Mutations at the interface of a nanobody designed against a ferredoxin

The target was a ferredoxin from Hyphomonadaceae: MAYRIHIHRRSTHWAKPSEGNITLDEVKALALKYPYLDFVEREERVGIGQCCGGKVCWTDDNILMGFQFAEGQLTADYVDDETVCRALYLAGLLKAKVQGDEGEFYRAGADGVEHYKS

The starting nanobody, numbered sequentially rather than by an antibody scheme, was: QVQLQESGGGVVGPGGSLRLACAFSGRTSGLQKMAWFRQTPGEERDFVAAIFMSDDFTSYGDFVEGRFTITRDNAKNTVNLQMNFLKPEDTADYYCAAFKLLSSGYLADYWGQGTQVTVSS

All structures and outcomes here were computed, with no assay behind any of them.

The F52L+K100R variant's predicted affinity sank below that of the starting design, which remained the template. In CDR2, F52 had rested against target K28, L32 and F39, whereas K100 in CDR3 had no lasting contact. The variant could not be placed reliably on the target. Losing the aromatic ring was the likelier cause, but the two mutations were not separated.

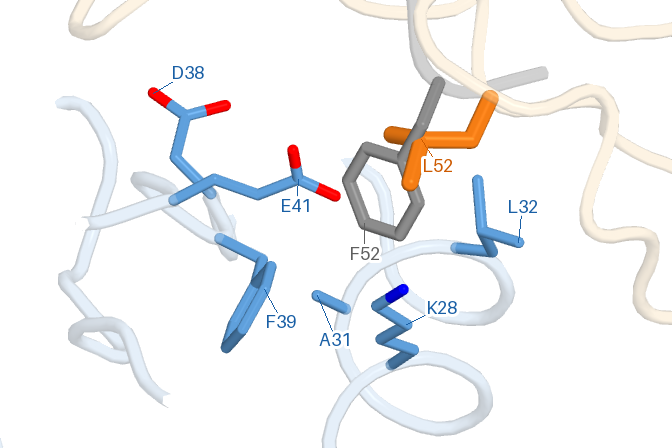
F52L is shown with target K28, L32 and F39, the old side chain in gray, the new one in orange and target residues in blue. Throughout, dashed lines are the polar contacts of just the one model drawn; the text counts only contacts that most of the models share.

Variant Y106G behaved in the prediction as a compromised binder. This CDR3 tyrosine had lain against target D61 and N62, and with glycine no convincing complex emerged. Removing the ring presumably cost that packing and loosened the loop.

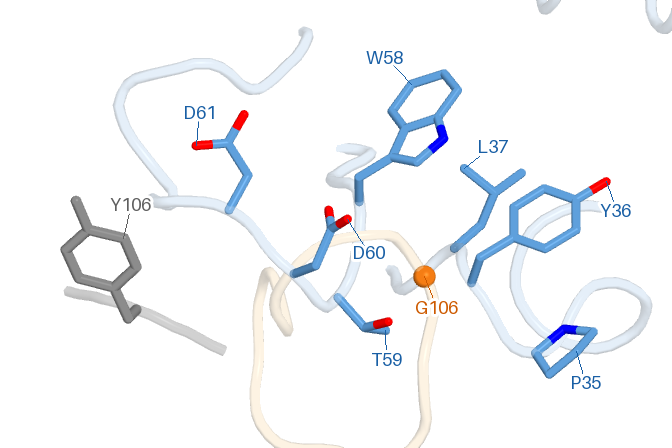
Y106G is overlaid on the template's pose near target T59, D60 and D61.

With S54N, the nanobody was expected to bind worse. The CDR2 serine had hydrogen-bonded to target E41. Asparagine can also donate a hydrogen bond, but its longer reach may not have suited the spacing; its own contacts could not be established.

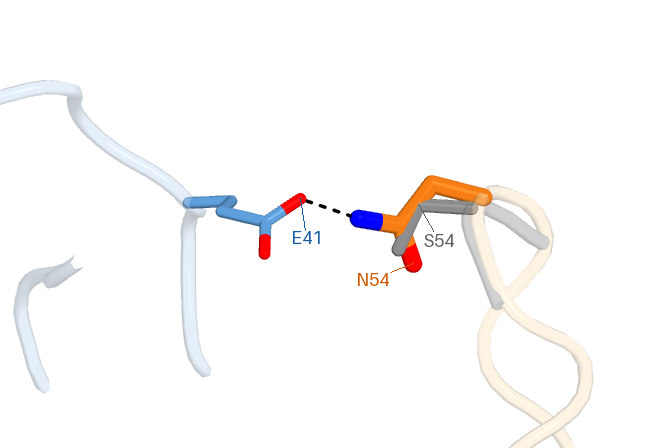
S54N is shown beside target E41.

For G105S, modelled binding showed a loss relative to the template. G105 in CDR3 had made a main-chain hydrogen bond with the backbone of target I63, and the variant had no dependable binding mode. Serine keeps the same backbone groups, so I suspect a lack of room or a loop conformation that favored glycine.

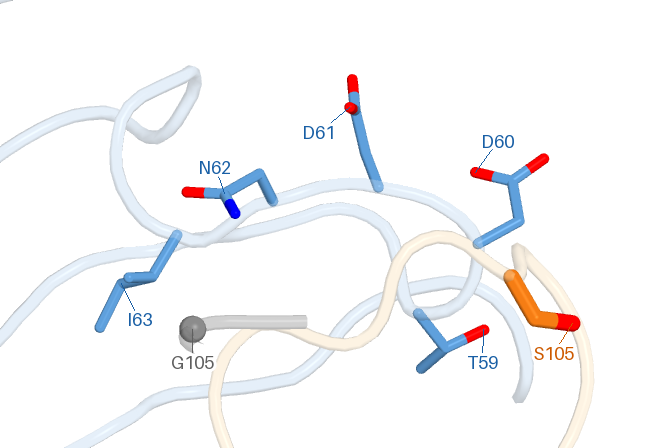
G105S is overlaid on the template's pose near target D61, N62 and I63.

The S54L variant's computed affinity fell below the template's. Leucine has no side-chain donor to replace the serine's hydrogen bond to target E41, and would offer that carboxylate only hydrocarbon. That was a plausible cause, though the complex was too uncertain to confirm it.

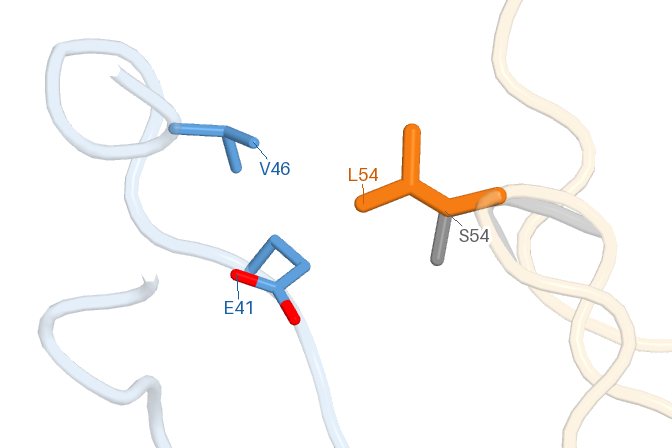
S54L is shown with target E41 and V46.

Variant F57N came out as a weaker predicted binder. F57 in CDR2 had covered D25, K28, A29 and L32 along a target helix, and the variant found no settled position. A small polar amide was probably a poor cover for the alanine, the leucine and the aliphatic stem of the lysine.

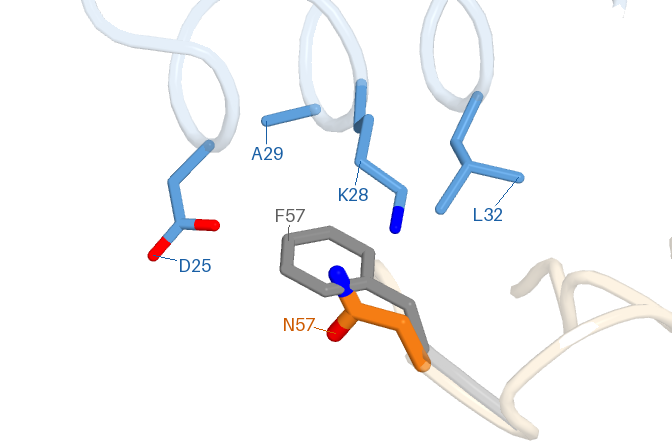
F57N is overlaid on the template's pose with target D25, K28, A29 and L32.

When S54G+Y106R was made, the nanobody was predicted to bind less well. The pair removed both the CDR2 hydroxyl that bonded to target E41 and the CDR3 ring that met target D61 and N62. Arginine might seem suited to that acidic stretch, but there was no trustworthy structure to show a salt bridge, and neither mutation could be blamed alone.

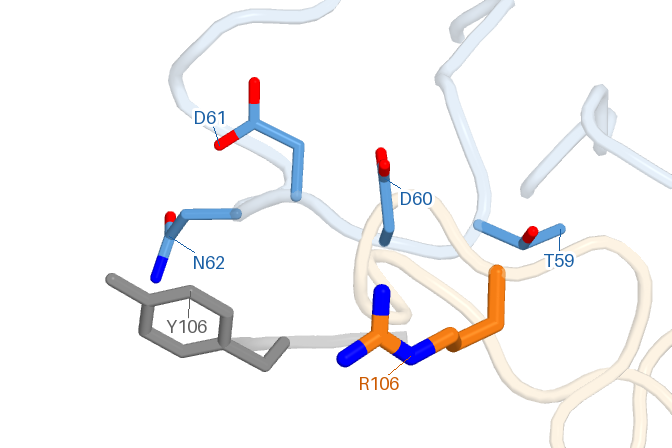
Y106R is overlaid on the template's pose near target D60, D61 and N62.

For A50I, the computed result was a loss of binding. A50 in CDR2 had touched target L32, a side chain also contacted by binder F52 and F57. The new contacts were undetermined, but a branched isoleucine probably overfilled a space where a methyl group sufficed.

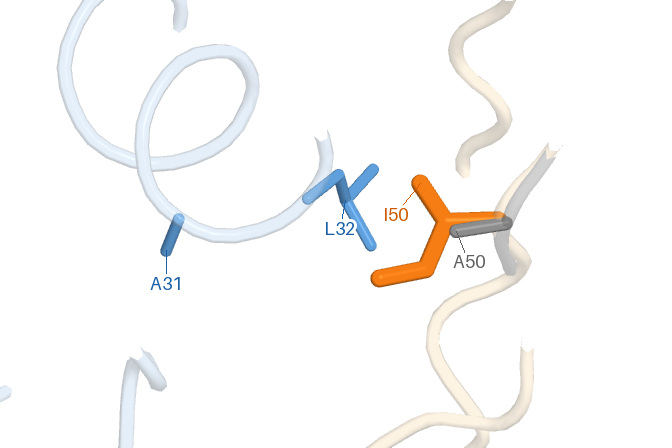
A50I is overlaid on the template's pose beside target A31 and L32.

The F57M variant's predicted affinity rose above the template's. Methionine kept the packing against target K28, A29 and L32 and gave up the contact with D25. Taken with F57N, this suggested that the position needed a nonpolar side chain but not a ring, and that a flexible one fitted the helix better. This variant became the template.

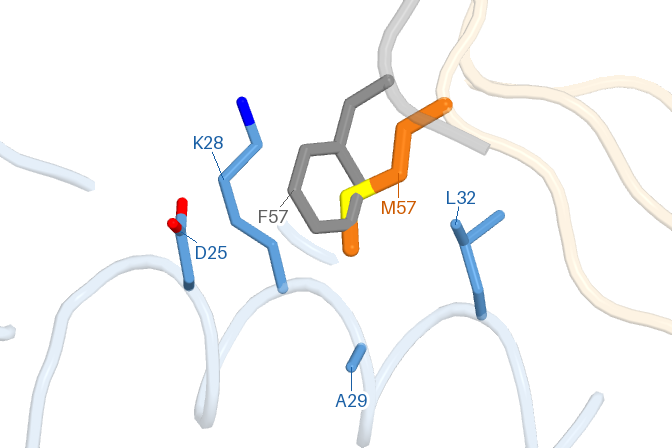
F57M is shown with target D25, K28, A29 and L32.

Variant G105P was modelled as a severely compromised binder. Glycine had paired with the backbone of target I63, while the proline variant could not be positioned with any certainty. Proline lacks an amide hydrogen and restricts the main chain, and either feature could have broken that pairing.

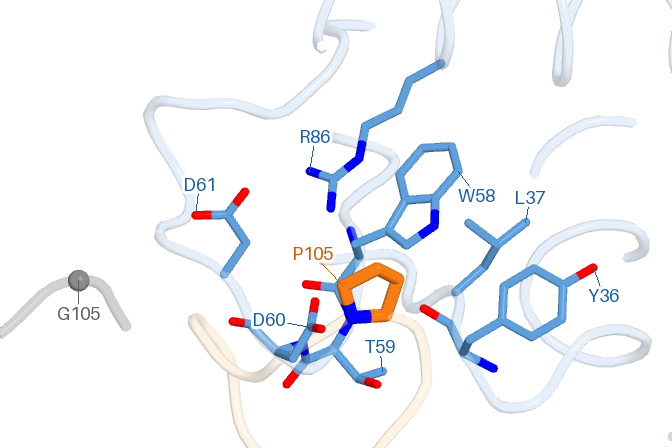
G105P is overlaid on the template's pose with target W58, T59, D60 and D61.

With Y106N, the nanobody was expected to bind far worse. The tyrosine's packing on target D61 and N62 had no identifiable replacement, because the complex was poorly defined. Since asparagine failed as well as glycine, the broad ring probably mattered more than simply having a side chain.

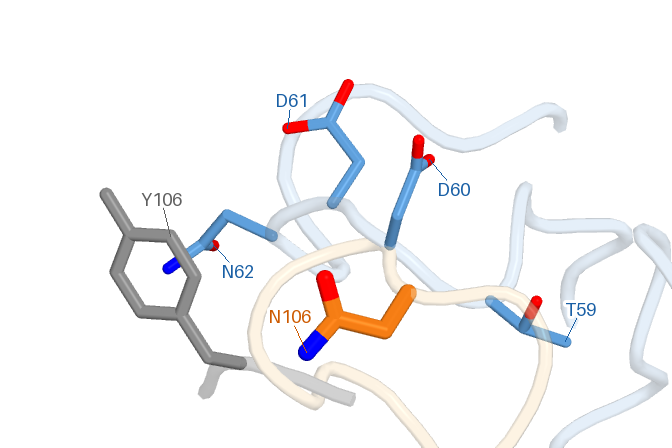
Y106N is overlaid on the template's pose near target D60, D61 and N62.

For T58V+Y106H, predicted binding showed a large loss. T58 in CDR2 had only grazed target L32, while Y106 had leaned on target D61 and N62; neither new residue could be located reliably. The earlier results at 106 cast suspicion on the smaller histidine ring, although a contribution from the valine could not be excluded.

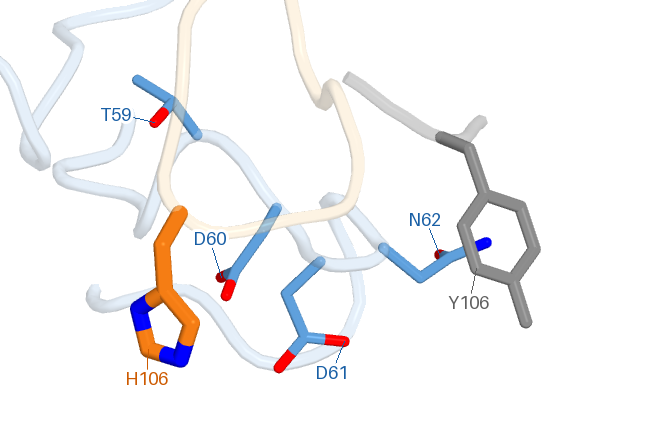
Y106H is overlaid on the template's pose near target D60, D61 and N62.

The F52W variant's computed affinity dropped far below the template's. In this template F52 sat among target K28, A31, L32 and F39, between a helix and a strand. Tryptophan gave no credible complex, perhaps because the indole was too large for that recess.

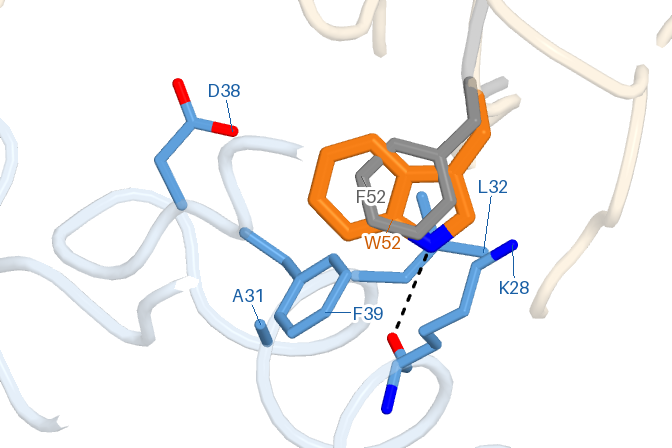
F52W is shown with target K28, A31, L32 and F39.

Variant F52V behaved as a much poorer binder in the prediction. Its placement was unresolved, but a short, branched valine would be unlikely to span target K28, A31, L32 and F39 as phenylalanine had. With both larger and smaller hydrophobes faring badly, shape appeared to matter beyond hydrophobicity.

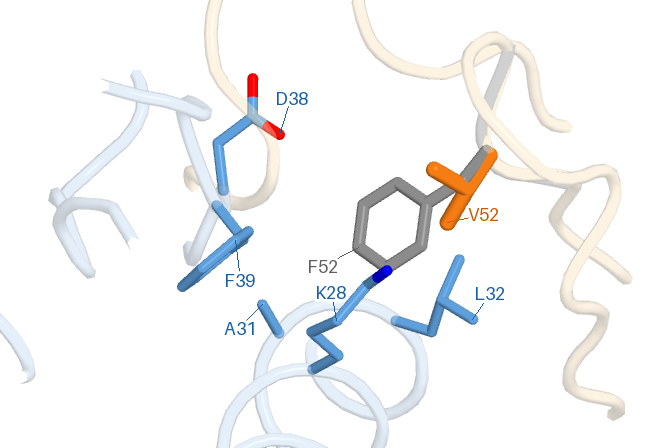
F52V is overlaid on the template's pose with target K28, A31, L32 and F39.

Once G105L was made, the nanobody was predicted to bind much more weakly. No well-defined arrangement replaced the glycine's backbone bond to target I63. Serine, proline and leucine had now all failed here, consistent with a close main-chain approach that left little room for a side chain.

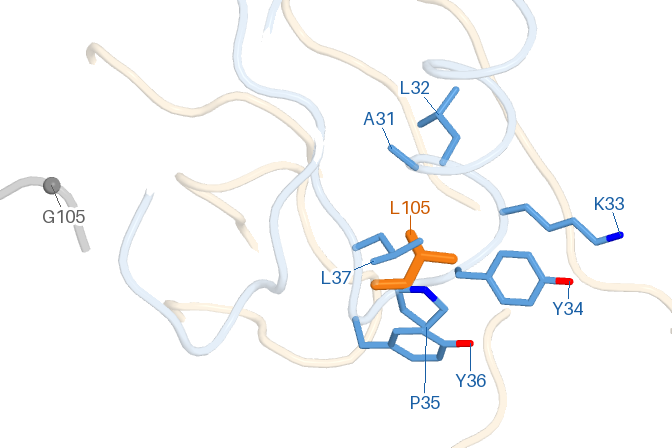
G105L is overlaid on the template's pose with target Y34, P35, Y36 and L37.

For D109H, modelled binding showed a gain over the template. D109 in CDR3 had made no persistent contact, whereas histidine hydrogen-bonded to target D60. Nearby, the backbone of binder S104 gained a hydrogen bond to target N62, and binder Y106 shifted its packing from N62 to D60. Besides adding a bond, the mutation may have relieved repulsion from this acidic strand. It joined F57M in the template.

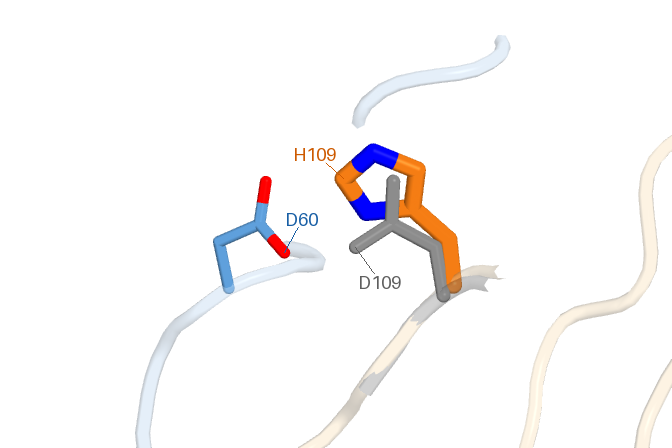
D109H is shown beside target D60.

The Q32T+F99Y variant's predicted affinity climbed above the template's. In CDR1, Q32 had rested on target D38 and V40, and threonine instead hydrogen-bonded to D38. In CDR3, F99 had contacted target T59; tyrosine kept that contact, packed against target P35 and hydrogen-bonded to its backbone. Binder L107 also picked up contact with target V40. Each new hydroxyl seemed to have found an acceptor, but the credit could not be divided, and both mutations were carried forward.

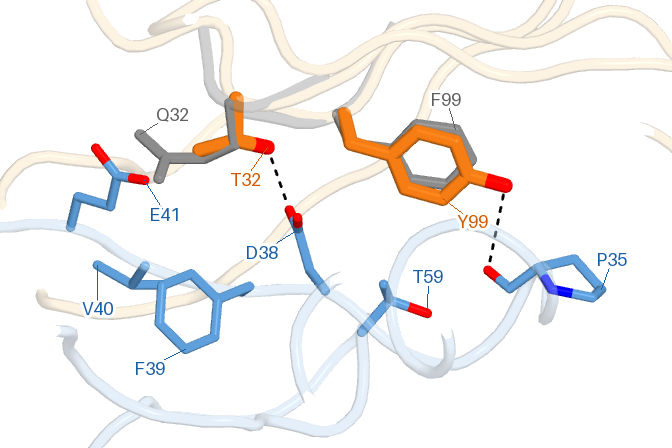
Q32T and F99Y are shown with target P35, D38, V40 and T59.

Variant F52D was computed to be a weaker binder. Aspartate only brushed target K28 and L32, where phenylalanine had packed against both as well as A31 and F39, and it formed no salt bridge with K28. Binder K33 gained a hydrogen bond to the backbone of target L32 but lost its contact with D38. Lost nonpolar packing probably explained the decline, though the contacts did not explain why it was milder than those of valine and tryptophan on an earlier template.

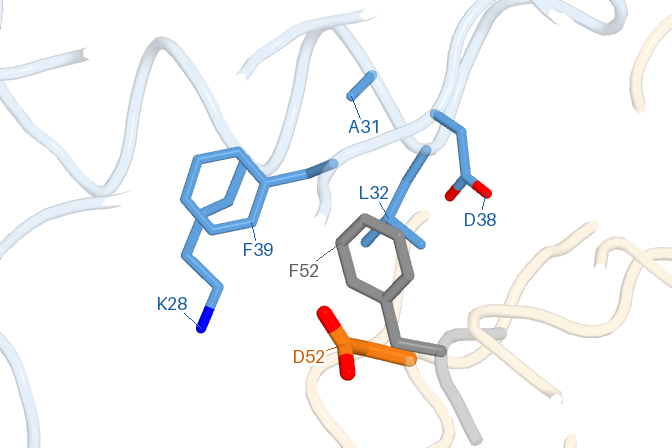
F52D is shown with target K28, A31, L32 and F39.

The best design therefore carried Q32T+F57M+F99Y+D109H, had a confidently modelled interface, and was predicted to bind far better than the start: QVQLQESGGGVVGPGGSLRLACAFSGRTSGLTKMAWFRQTPGEERDFVAAIFMSDDMTSYGDFVEGRFTITRDNAKNTVNLQMNFLKPEDTADYYCAAYKLLSSGYLAHYWGQGTQVTVSS

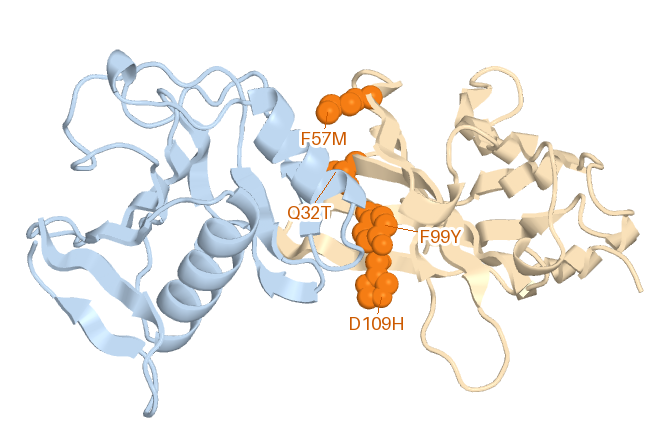
The final complex is shown with the target in pale blue, the binder in pale orange and the side chains that differ from the start as orange spheres.

Against this ferredoxin, the predictions favored closely fitted nonpolar cover for the target helix bearing K28 and L32: a small alanine at binder position 50, phenylalanine at 52 and methionine at 57. Around that patch they favored hydrogen-bond donors, with binder S54 meeting target E41 and, tested only as a pair, binder T32 and Y99 meeting target D38 and the P35 backbone. Binder K33, never varied, bonded to the backbone of target A31, Y34 and L37.

Along target D60 to I63, the predictions favored a CDR3 that paired backbone to backbone through G105 and L107, with tyrosine at 106 for packing and histidine in place of an acid at 109. The changes to avoid were any side chain at 105, loss of the tyrosine at 106, extra bulk at 50 or 54, a small polar residue at 57, and a change of size or charge at 52.